Researcher: The site features a phenylalanine, in a target loop beside a few strands. The target is a betaproteobacterial cytochrome c domain-containing protein: MKSSFAFLVLSASMALPAWGAGSVDAGRLIFPVCQSCHTDPVTAPRFTPYRFNGTELLGAFQRTPQMNVYADLGTQTIGDLATYLGLPDSNDTDRLLDWGEDTFPQLLSPRRQTTGQALGYTYRFYPDTGVYVGTKDGIVWLYESRAPGASLDTIVRLGTMRSYLDQMPNNR

The starting minibinder is: MKLKTIKKLVKKVFKEEGISVKDLKLVKKKKSPATSYRFQYDKYSVLVWDIDNTVYILLYPKNDKGENDDIAFYVFEGVED

This is the structural model for those sequences.
């Protein structure tokens, strides 16, 4: 499972169609429909499993009789909604990684850095060191690039997003 | 930077974490895009980056769920051979 997961994350970053490239603006326009029953703000923890994860969101629509009609929205629309639901995580991840780049400028050099979102991950890639750092489900993950078929030992849980955000100077 | 110096720093991290190390095994070394090392001792995996005399050391055993889970991250600046 973990080998497949680590390999899948790398493959998803390189091979996936733009599922995670949904429109935040389109998703924002759809979200009020959900709020006829869900009074929570987009930041609420109940939405965490679905941030940047249209597959899980579709599954929730299919599993919950009151939401079955939304399973027919189509992959683009569900993807747009999942992308909008991801906005709180993306903002927090940006804050965390901006701090990380300031704190560890050689390891996490922003030179030629790129970003990605797929399968629940929000991440930055640092080409100068081959390091990925990102978040999924409130957890910070580190991954080092390697040849195809890389081992499970290259993906590491660094702790909760909350623990890092609480340590940053702007969270006093 | 010499491997001996890198190993000395890794052993220092283990000592600071209260772990007695005997036979630290170098599992892999990469030179590109930056110099990095992987070591193993018992259940403990170590990832090291050596960048312009700064050495980053991440110590990550497996947790009870079998995940690689860091217990320490150290930065040594201005390291000389």
């Amino acid at each position: 499972m973990k080998s497949s997961f680590a390999f899948l994350v790398l493959s998803a970053s390189m091979a996936l169609p733009a599922w995670g490239a949904g429109s935040v603006d389109a998703g924002r326009l759809i979200f009020p429909v959900c709020q006829s029953c869900h009074t929570d703000p987009v930041t609420a923890p109940r939405f965490t499993p679905y941030r940047f994860n249209g597959t899980e969101l579709l599954g929730a629509f299919q599993r919950t009789p009151q939401m079955n009609v939304y399973a027919d929205l189509g992959t683009q629309t569900i993807g747009d909604l999942a992308t909008y639901l991801g906005l709180p995580d993306s903002n927090d991840t940006d804050r965390l990684l901006d701090w990380g780049e300031d704190t560890f400028p050689q390891l996490l050099s922003p030179r030629r850095q790129t970003t990605g979102q797929a399968l629940g991950y929000t991440y930055r890639f640092y080409p100068d060191t081959g390091v990925y750092v990102g978040t999924k489900d409130g957890i910070v993950w580190l991954y080092e690039s390697r040849a195809p078929g890389a081992s499970l030992d290259t993906i590491v849980r660094l702790g909760t997003m909350r623990s890092y955000l609480d340590q940053m100077p702007n969270n006093r | 930077m010499k491997l001996k110096t890198i190993k000395k720093l890794v052993k220092k991290v283990f000592k600071e974490e209260g772990i007695s190390v005997k036979d630290l095994k170098l599992v892999k070394k990469k030179k590109s895009p930056a110099t990095s090392y992987r070591f193993q001792y018992d259940k403990y995996s170590v990832l090291v980056w050596d960048i312009d005399n700064t050495v980053y050391i991440l110590l990550y055993p497996k947790n009870d769920k079998g995940e690689n889970d860091d217990i320490a991250f150290y930065v040594f600046e201005g390291v000389e051979d």

Modeller: Every structure and binding effect here is predicted by computation, not measured. Mutations are in the binder, and the residues they touch are the target's.

Researcher: Leu58 rests on Val156 and Leu158; Asp70 touches Leu158 and pairs its backbone with Arg157. How is predicted binding affected by Leu58 to Gln with Asp70 to Gln?

Modeller: Very negatively. No reliable complex emerges. A polar amide probably suits that hydrophobic strand surface poorly, though either mutation could be responsible.

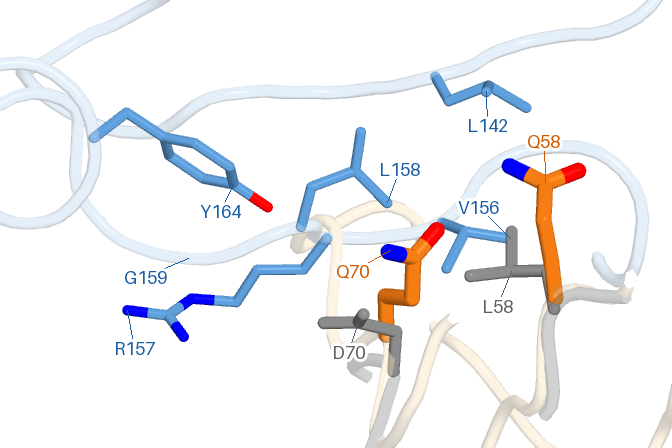
Leu58 to Gln and Asp70 to Gln on the earlier pose near Val156, Arg157 and Leu158, with old side chains gray, new ones orange and target residues blue. The close-ups each come from a single predicted structure, whose polar contacts are dashed; the text follows the consensus of the predictions, so the two can differ.

Researcher: Ala34 sits against Thr129, while Arg38 grazes Thr154 and Asp52 grazes Gln106. Does Ala34 to Glu, Arg38 to Ile and Asp52 to Lys improve predicted binding?

Modeller: No, a large regression. The binder shifts, Glu34 only skims Asp128 and Thr129, and Ile38 has no lasting contact. Repulsion between Glu34 and the target's Asp128 may contribute.

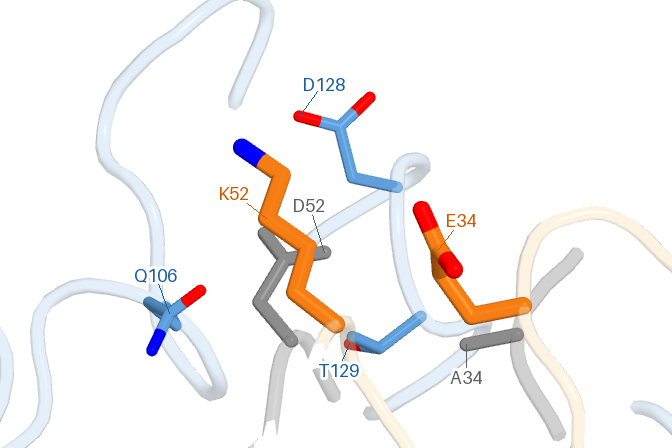
Ala34 to Glu and Asp52 to Lys, with target Gln106, Asp128 and Thr129.

Researcher: Ser36 hydrogen-bonds to Glu144; Lys28 and Ile71 have no stable partners. True or false: Lys28 to Trp, Ser36 to Thr and Ile71 to Val together strengthen modelled binding.

Modeller: True, and this mutant becomes the baseline. In a shifted pose, Trp28 lies against Ala147 and Pro148, and Val71 meets Leu158. Added nonpolar contact plausibly outweighs the hydrogen bonds lost at binder positions 30, 36 and 70.

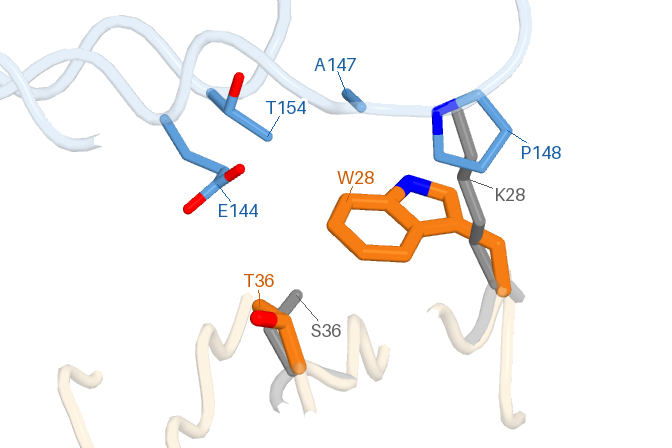
Lys28 to Trp and Ser36 to Thr, with target Glu144, Ala147 and Pro148.

Researcher: In the binder's loops, Ser20 has no partner, Ala34 touches Thr129, and Glu67's backbone bonds to Arg157. What do Ser20 to Asp, Ala34 to Ser and Glu67 to Ile do to predicted binding?

Modeller: They weaken it. Ser34 keeps the Thr129 contact, but Ile67 only brushes Arg157, and the binder's Trp28 leaves Pro148. Those losses may explain it.

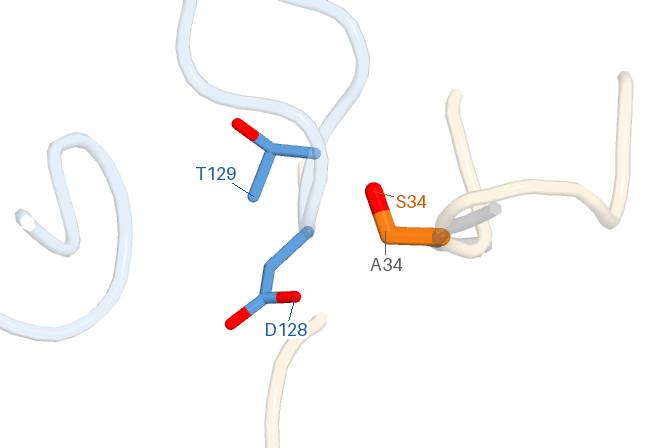
Ala34 to Ser beside target Asp128 and Thr129.

Researcher: Asn68 grazes Arg157, and Asp69 forms a salt bridge with it. Is Ala34 to Tyr, next to Thr129, with Asn68 to Gln and Asp69 to Glu a predicted improvement?

Modeller: No; it is neither better nor worse, so the baseline stays. Tyr34 meets Asp128, and Gln68 contacts Val156 and bonds to Arg157's backbone, but Glu69 loses the salt bridge. Gains and losses seem to cancel.

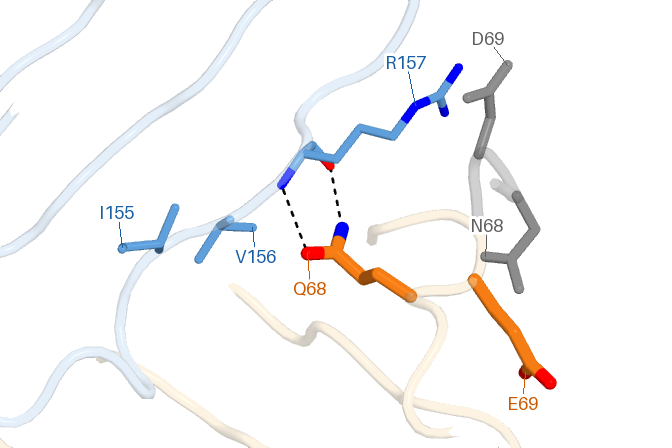
Asn68 to Gln and Asp69 to Glu near target Ile155, Val156 and Arg157, with the old binder on the new pose.

Researcher: On the first strand, Trp28 covers Ala147 and Pro148, while Lys30 pairs with Glu144 and touches Arg146. True or false: Trp28 to Lys with Lys30 to Ser strengthens computed binding.

Modeller: False; it gets weaker. The pose moves, bringing the binder's Lys28 and Arg38 near the target's Arg146, which Ser30 hardly reaches. Trading ring packing for crowded positive charges probably hurts.

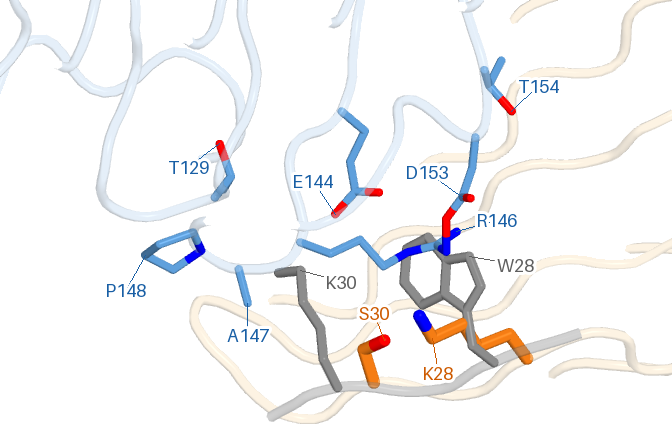
Trp28 to Lys and Lys30 to Ser, with target Glu144, Arg146, Ala147 and Pro148.

Researcher: Arg38 has a salt bridge to Asp153, Tyr60 bonds to that residue's backbone and touches Val156, and Phe73 meets Phe104 and Leu107. How does predicted binding respond to Arg38 to Gln, Tyr60 to Ala and Phe73 to His?

Modeller: It drops sharply. Both links to Asp153 vanish, and His73 merely skims Leu158 and Tyr164. Histidine is likely too polar for the Phe104 patch, but the losses can't be separated.

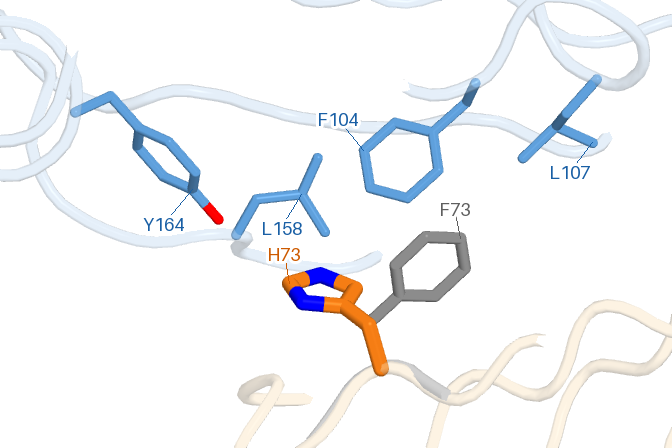
Phe73 to His, with target Phe104, Leu107, Leu158 and Tyr164.

Researcher: Ile51 lies on Gln106 and Leu107, Lys30 pairs with Glu144, and Glu67 bonds to Arg157. Do Lys30 to Pro, Ile51 to Val and Glu67 to Asp improve modelled binding?

Modeller: No, they set it far back. Pro30 and Asp67 lose contact, and the shorter Val51 misses Leu107. Proline, lacking a backbone NH, may also disturb the binder's first strand.

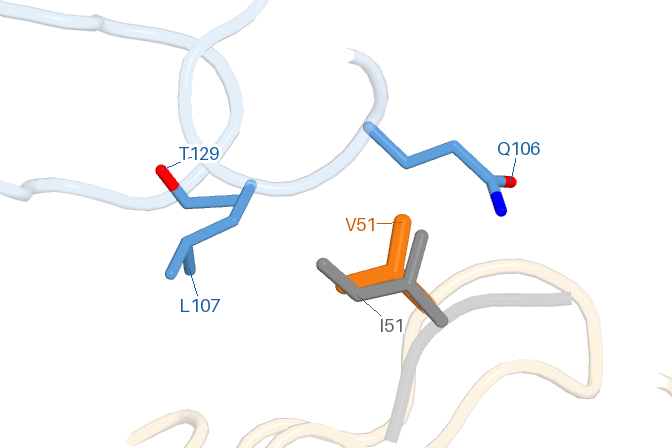
Ile51 to Val, with target Gln106, Leu107 and Thr129.

Researcher: Pro33 touches Asp128, Thr129 and Arg146. Trp49, on the third strand, covers Leu107, Val131 and Leu142 and hydrogen-bonds to Glu144. True or false: Pro33 to Asn with Trp49 to His strengthens predicted binding.

Modeller: False; it is much weaker, with no dependable pose. Tryptophan offers both a broad nonpolar face and a hydrogen-bond donor, and histidine probably can't fill that space. Losing proline's rigidity could matter too.

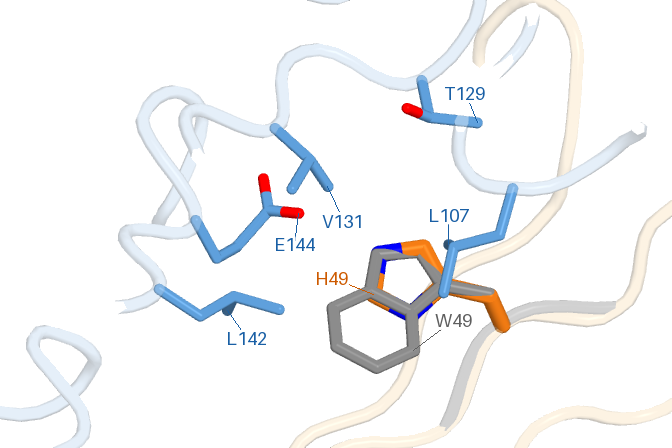
Trp49 to His on the earlier pose, with target Leu107, Val131, Leu142 and Glu144.

Researcher: Tyr56 nestles against Phe104, Gln106 and Leu107, hydrogen-bonding to Gln106. Ser32 grazes Arg146, and Gly66 has no partner. How is computed binding affected by Ser32 to Asp, Tyr56 to His and Gly66 to Ala?

Modeller: Very negatively; the binder has no convincing placement. The smaller, more polar ring may cover the Phe104 loop poorly, or replacing glycine may strain the binder's own loop.

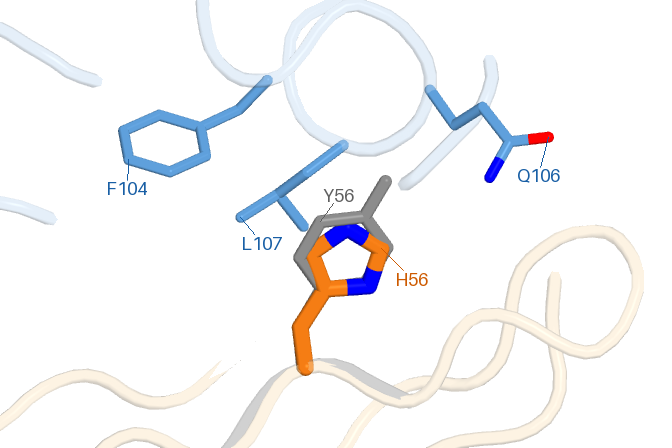
Tyr56 to His on the earlier pose, with target Phe104, Gln106 and Leu107.

Researcher: Leu47 contacts Glu144 and Thr154, and Trp28 contacts Ala147 and Pro148. Is Trp28 to His with Leu47 to Thr a predicted improvement?

Modeller: No, a steep regression. His28 moves onto Arg146, Thr47 scarcely reaches Glu144, and the binder's Arg38 loses Asp153. Both replacements are smaller and more polar, which probably costs packing.

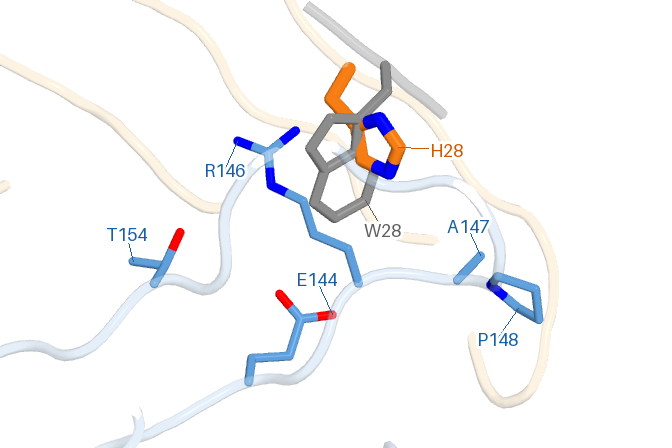
Trp28 to His, with target Arg146, Ala147 and Pro148.

Researcher: Ala34 still rests on Thr129, and Asp70 has no lasting contact in this baseline. True or false: Ala34 to Ser with Asp70 to Ala strengthens predicted binding.

Modeller: True, and both carry into a new baseline. The pose shifts, and Ser34 hydrogen-bonds to Arg146 and Asp128's backbone. Ala70 touches Leu158 and pairs its backbone with Arg157, perhaps fitting that nonpolar spot better than a carboxylate. Ser34 also appeared in an earlier, weaker mutant without these bonds, so its value seems to depend on context.

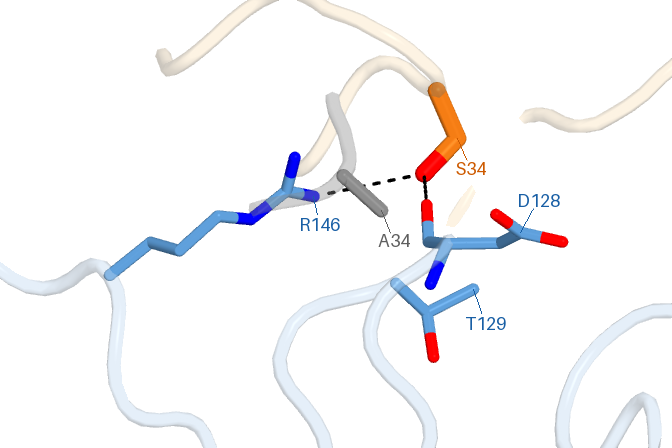
Ala34 to Ser, with target Asp128, Thr129 and Arg146.

Researcher: Leu9, in the helix, touches Met1, and Glu67 now lies along Arg157. How is modelled binding affected by Leu9 to Tyr and Glu67 to Met?

Modeller: It falls a long way. Neither new residue holds a contact, and the binder's Ser34 loses its bonds to the Asp128 backbone and from its own backbone to Arg146. Removing a negative charge beside Arg157 may contribute.

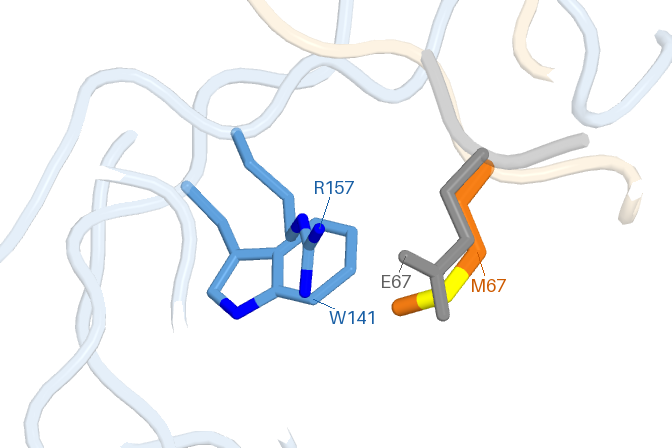
Glu67 to Met near target Trp141 and Arg157, with the old binder on the new pose.

Researcher: Tyr60 reaches Asp153's backbone and Val156, while Val75 touches Phe104. Does Tyr60 to Asp with Val75 to Asn improve predicted binding?

Modeller: No, it regresses. Asn75 stays on Phe104 and adds a bond to Thr103's backbone, but Asp60 keeps only Val156. Like alanine earlier, it seems too short to reach Asp153.

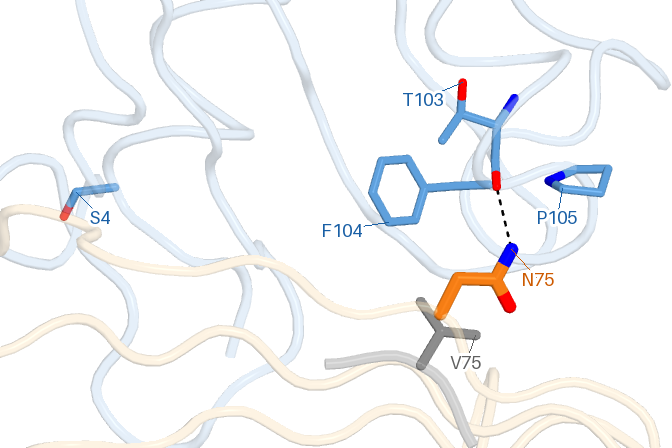
Val75 to Asn, with target Thr103, Phe104 and Pro105.

Researcher: Ile51 sits on Gln106 and Leu107, and Glu67 on Arg157. True or false: Ile51 to Lys with Glu67 to Ala strengthens computed binding.

Modeller: False; it is far weaker, and no trustworthy pose remains. Lysine would bring a charge against Leu107, while alanine removes an acid near Arg157. Either could be costly.

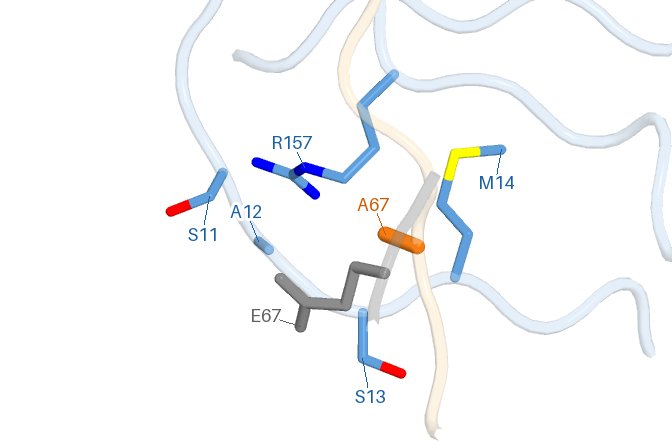
Glu67 to Ala on the earlier pose, with target Arg157 and Ser11 through Met14.

Researcher: Thr54 hydrogen-bonds to Gln106, and Asn63 has no regular partner. How does predicted binding respond to Thr54 to Ala and Asn63 to Val?

Modeller: Very negatively. Ala54 touches Gln106 but has no hydroxyl to bond with it, and Val63 makes no contact. The distant binder residues Ser32 and Ser34 also lose hydrogen bonds, which these local changes don't readily explain.

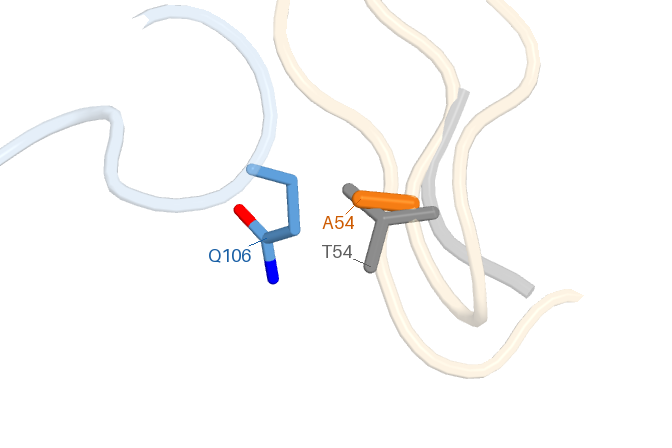
Thr54 to Ala beside target Gln106.

Researcher: Leu47 meets Glu144 and Thr154, Ile51 meets Gln106 and Leu107, and Phe73 meets Phe104 and Leu107. Do Leu47 to Gln, Ile51 to Val and Phe73 to Trp improve modelled binding?

Modeller: No, it weakens. Gln47 loses Thr154, Val51 again misses Leu107, and Trp73 leaves Phe104 for Leu142 and Leu158 while keeping Leu107. The larger ring may drive the accompanying shift in pose.

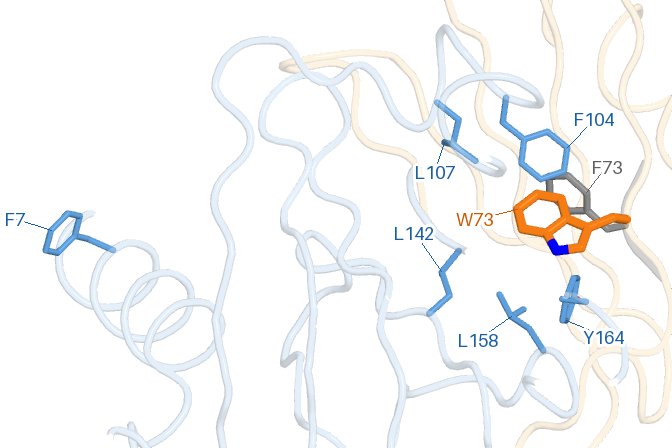
Phe73 to Trp, with target Phe104, Leu107, Leu142 and Leu158.

Researcher: Which design comes out best?

Modeller: The one combining Lys28 to Trp, Ala34 to Ser, Ser36 to Thr, Asp70 to Ala and Ile71 to Val. It is predicted to bind far better than the start, with a confidently modelled interface: MKLKTIKKLVKKVFKEEGISVKDLKLVWKKKSPSTTYRFQYDKYSVLVWDIDNTVYILLYPKNDKGENDAVAFYVFEGVED

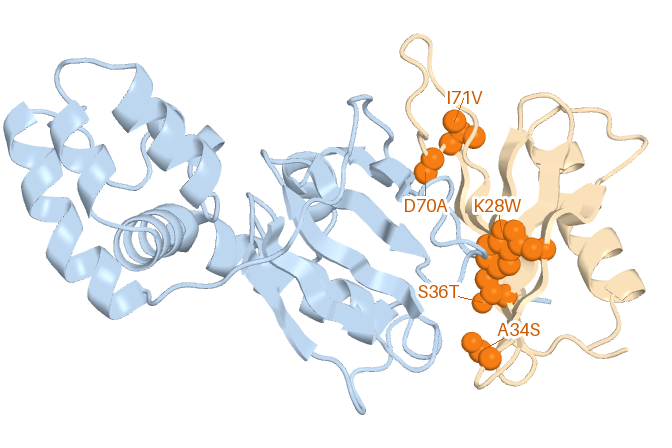
The final complex, target pale blue and binder pale orange, with side chains that differ from the start as orange spheres.

Researcher: What does this target want from a binder?

Modeller: The predictions favor a hydrophobic center: binder Trp49, Ile51, Tyr56, Phe73 and Val75 over the target surface formed by Phe104, Leu107, Val131 and Leu142, with Leu58 on Val156 and Leu158. At the edge, they favor a large ring at binder position 28 against Ala147 and Pro148, and a small nonpolar residue at 70, where the backbone pairs with Arg157.

Around that, they favor polar partners: binder Thr54 for Gln106, Arg38 and Tyr60 for Asp153, Glu67 and Asp69 for Arg157, and small hydroxyl side chains at 34 and 36 for Arg146, though those last bonds are easily lost.

They disfavor histidine in place of the interface aromatics, shorter or more polar residues at binder positions 47, 51 and 58, and like charges near the target's Asp128 or Arg146. Because every mutant combines mutations, these preferences are inferred from groups of changes.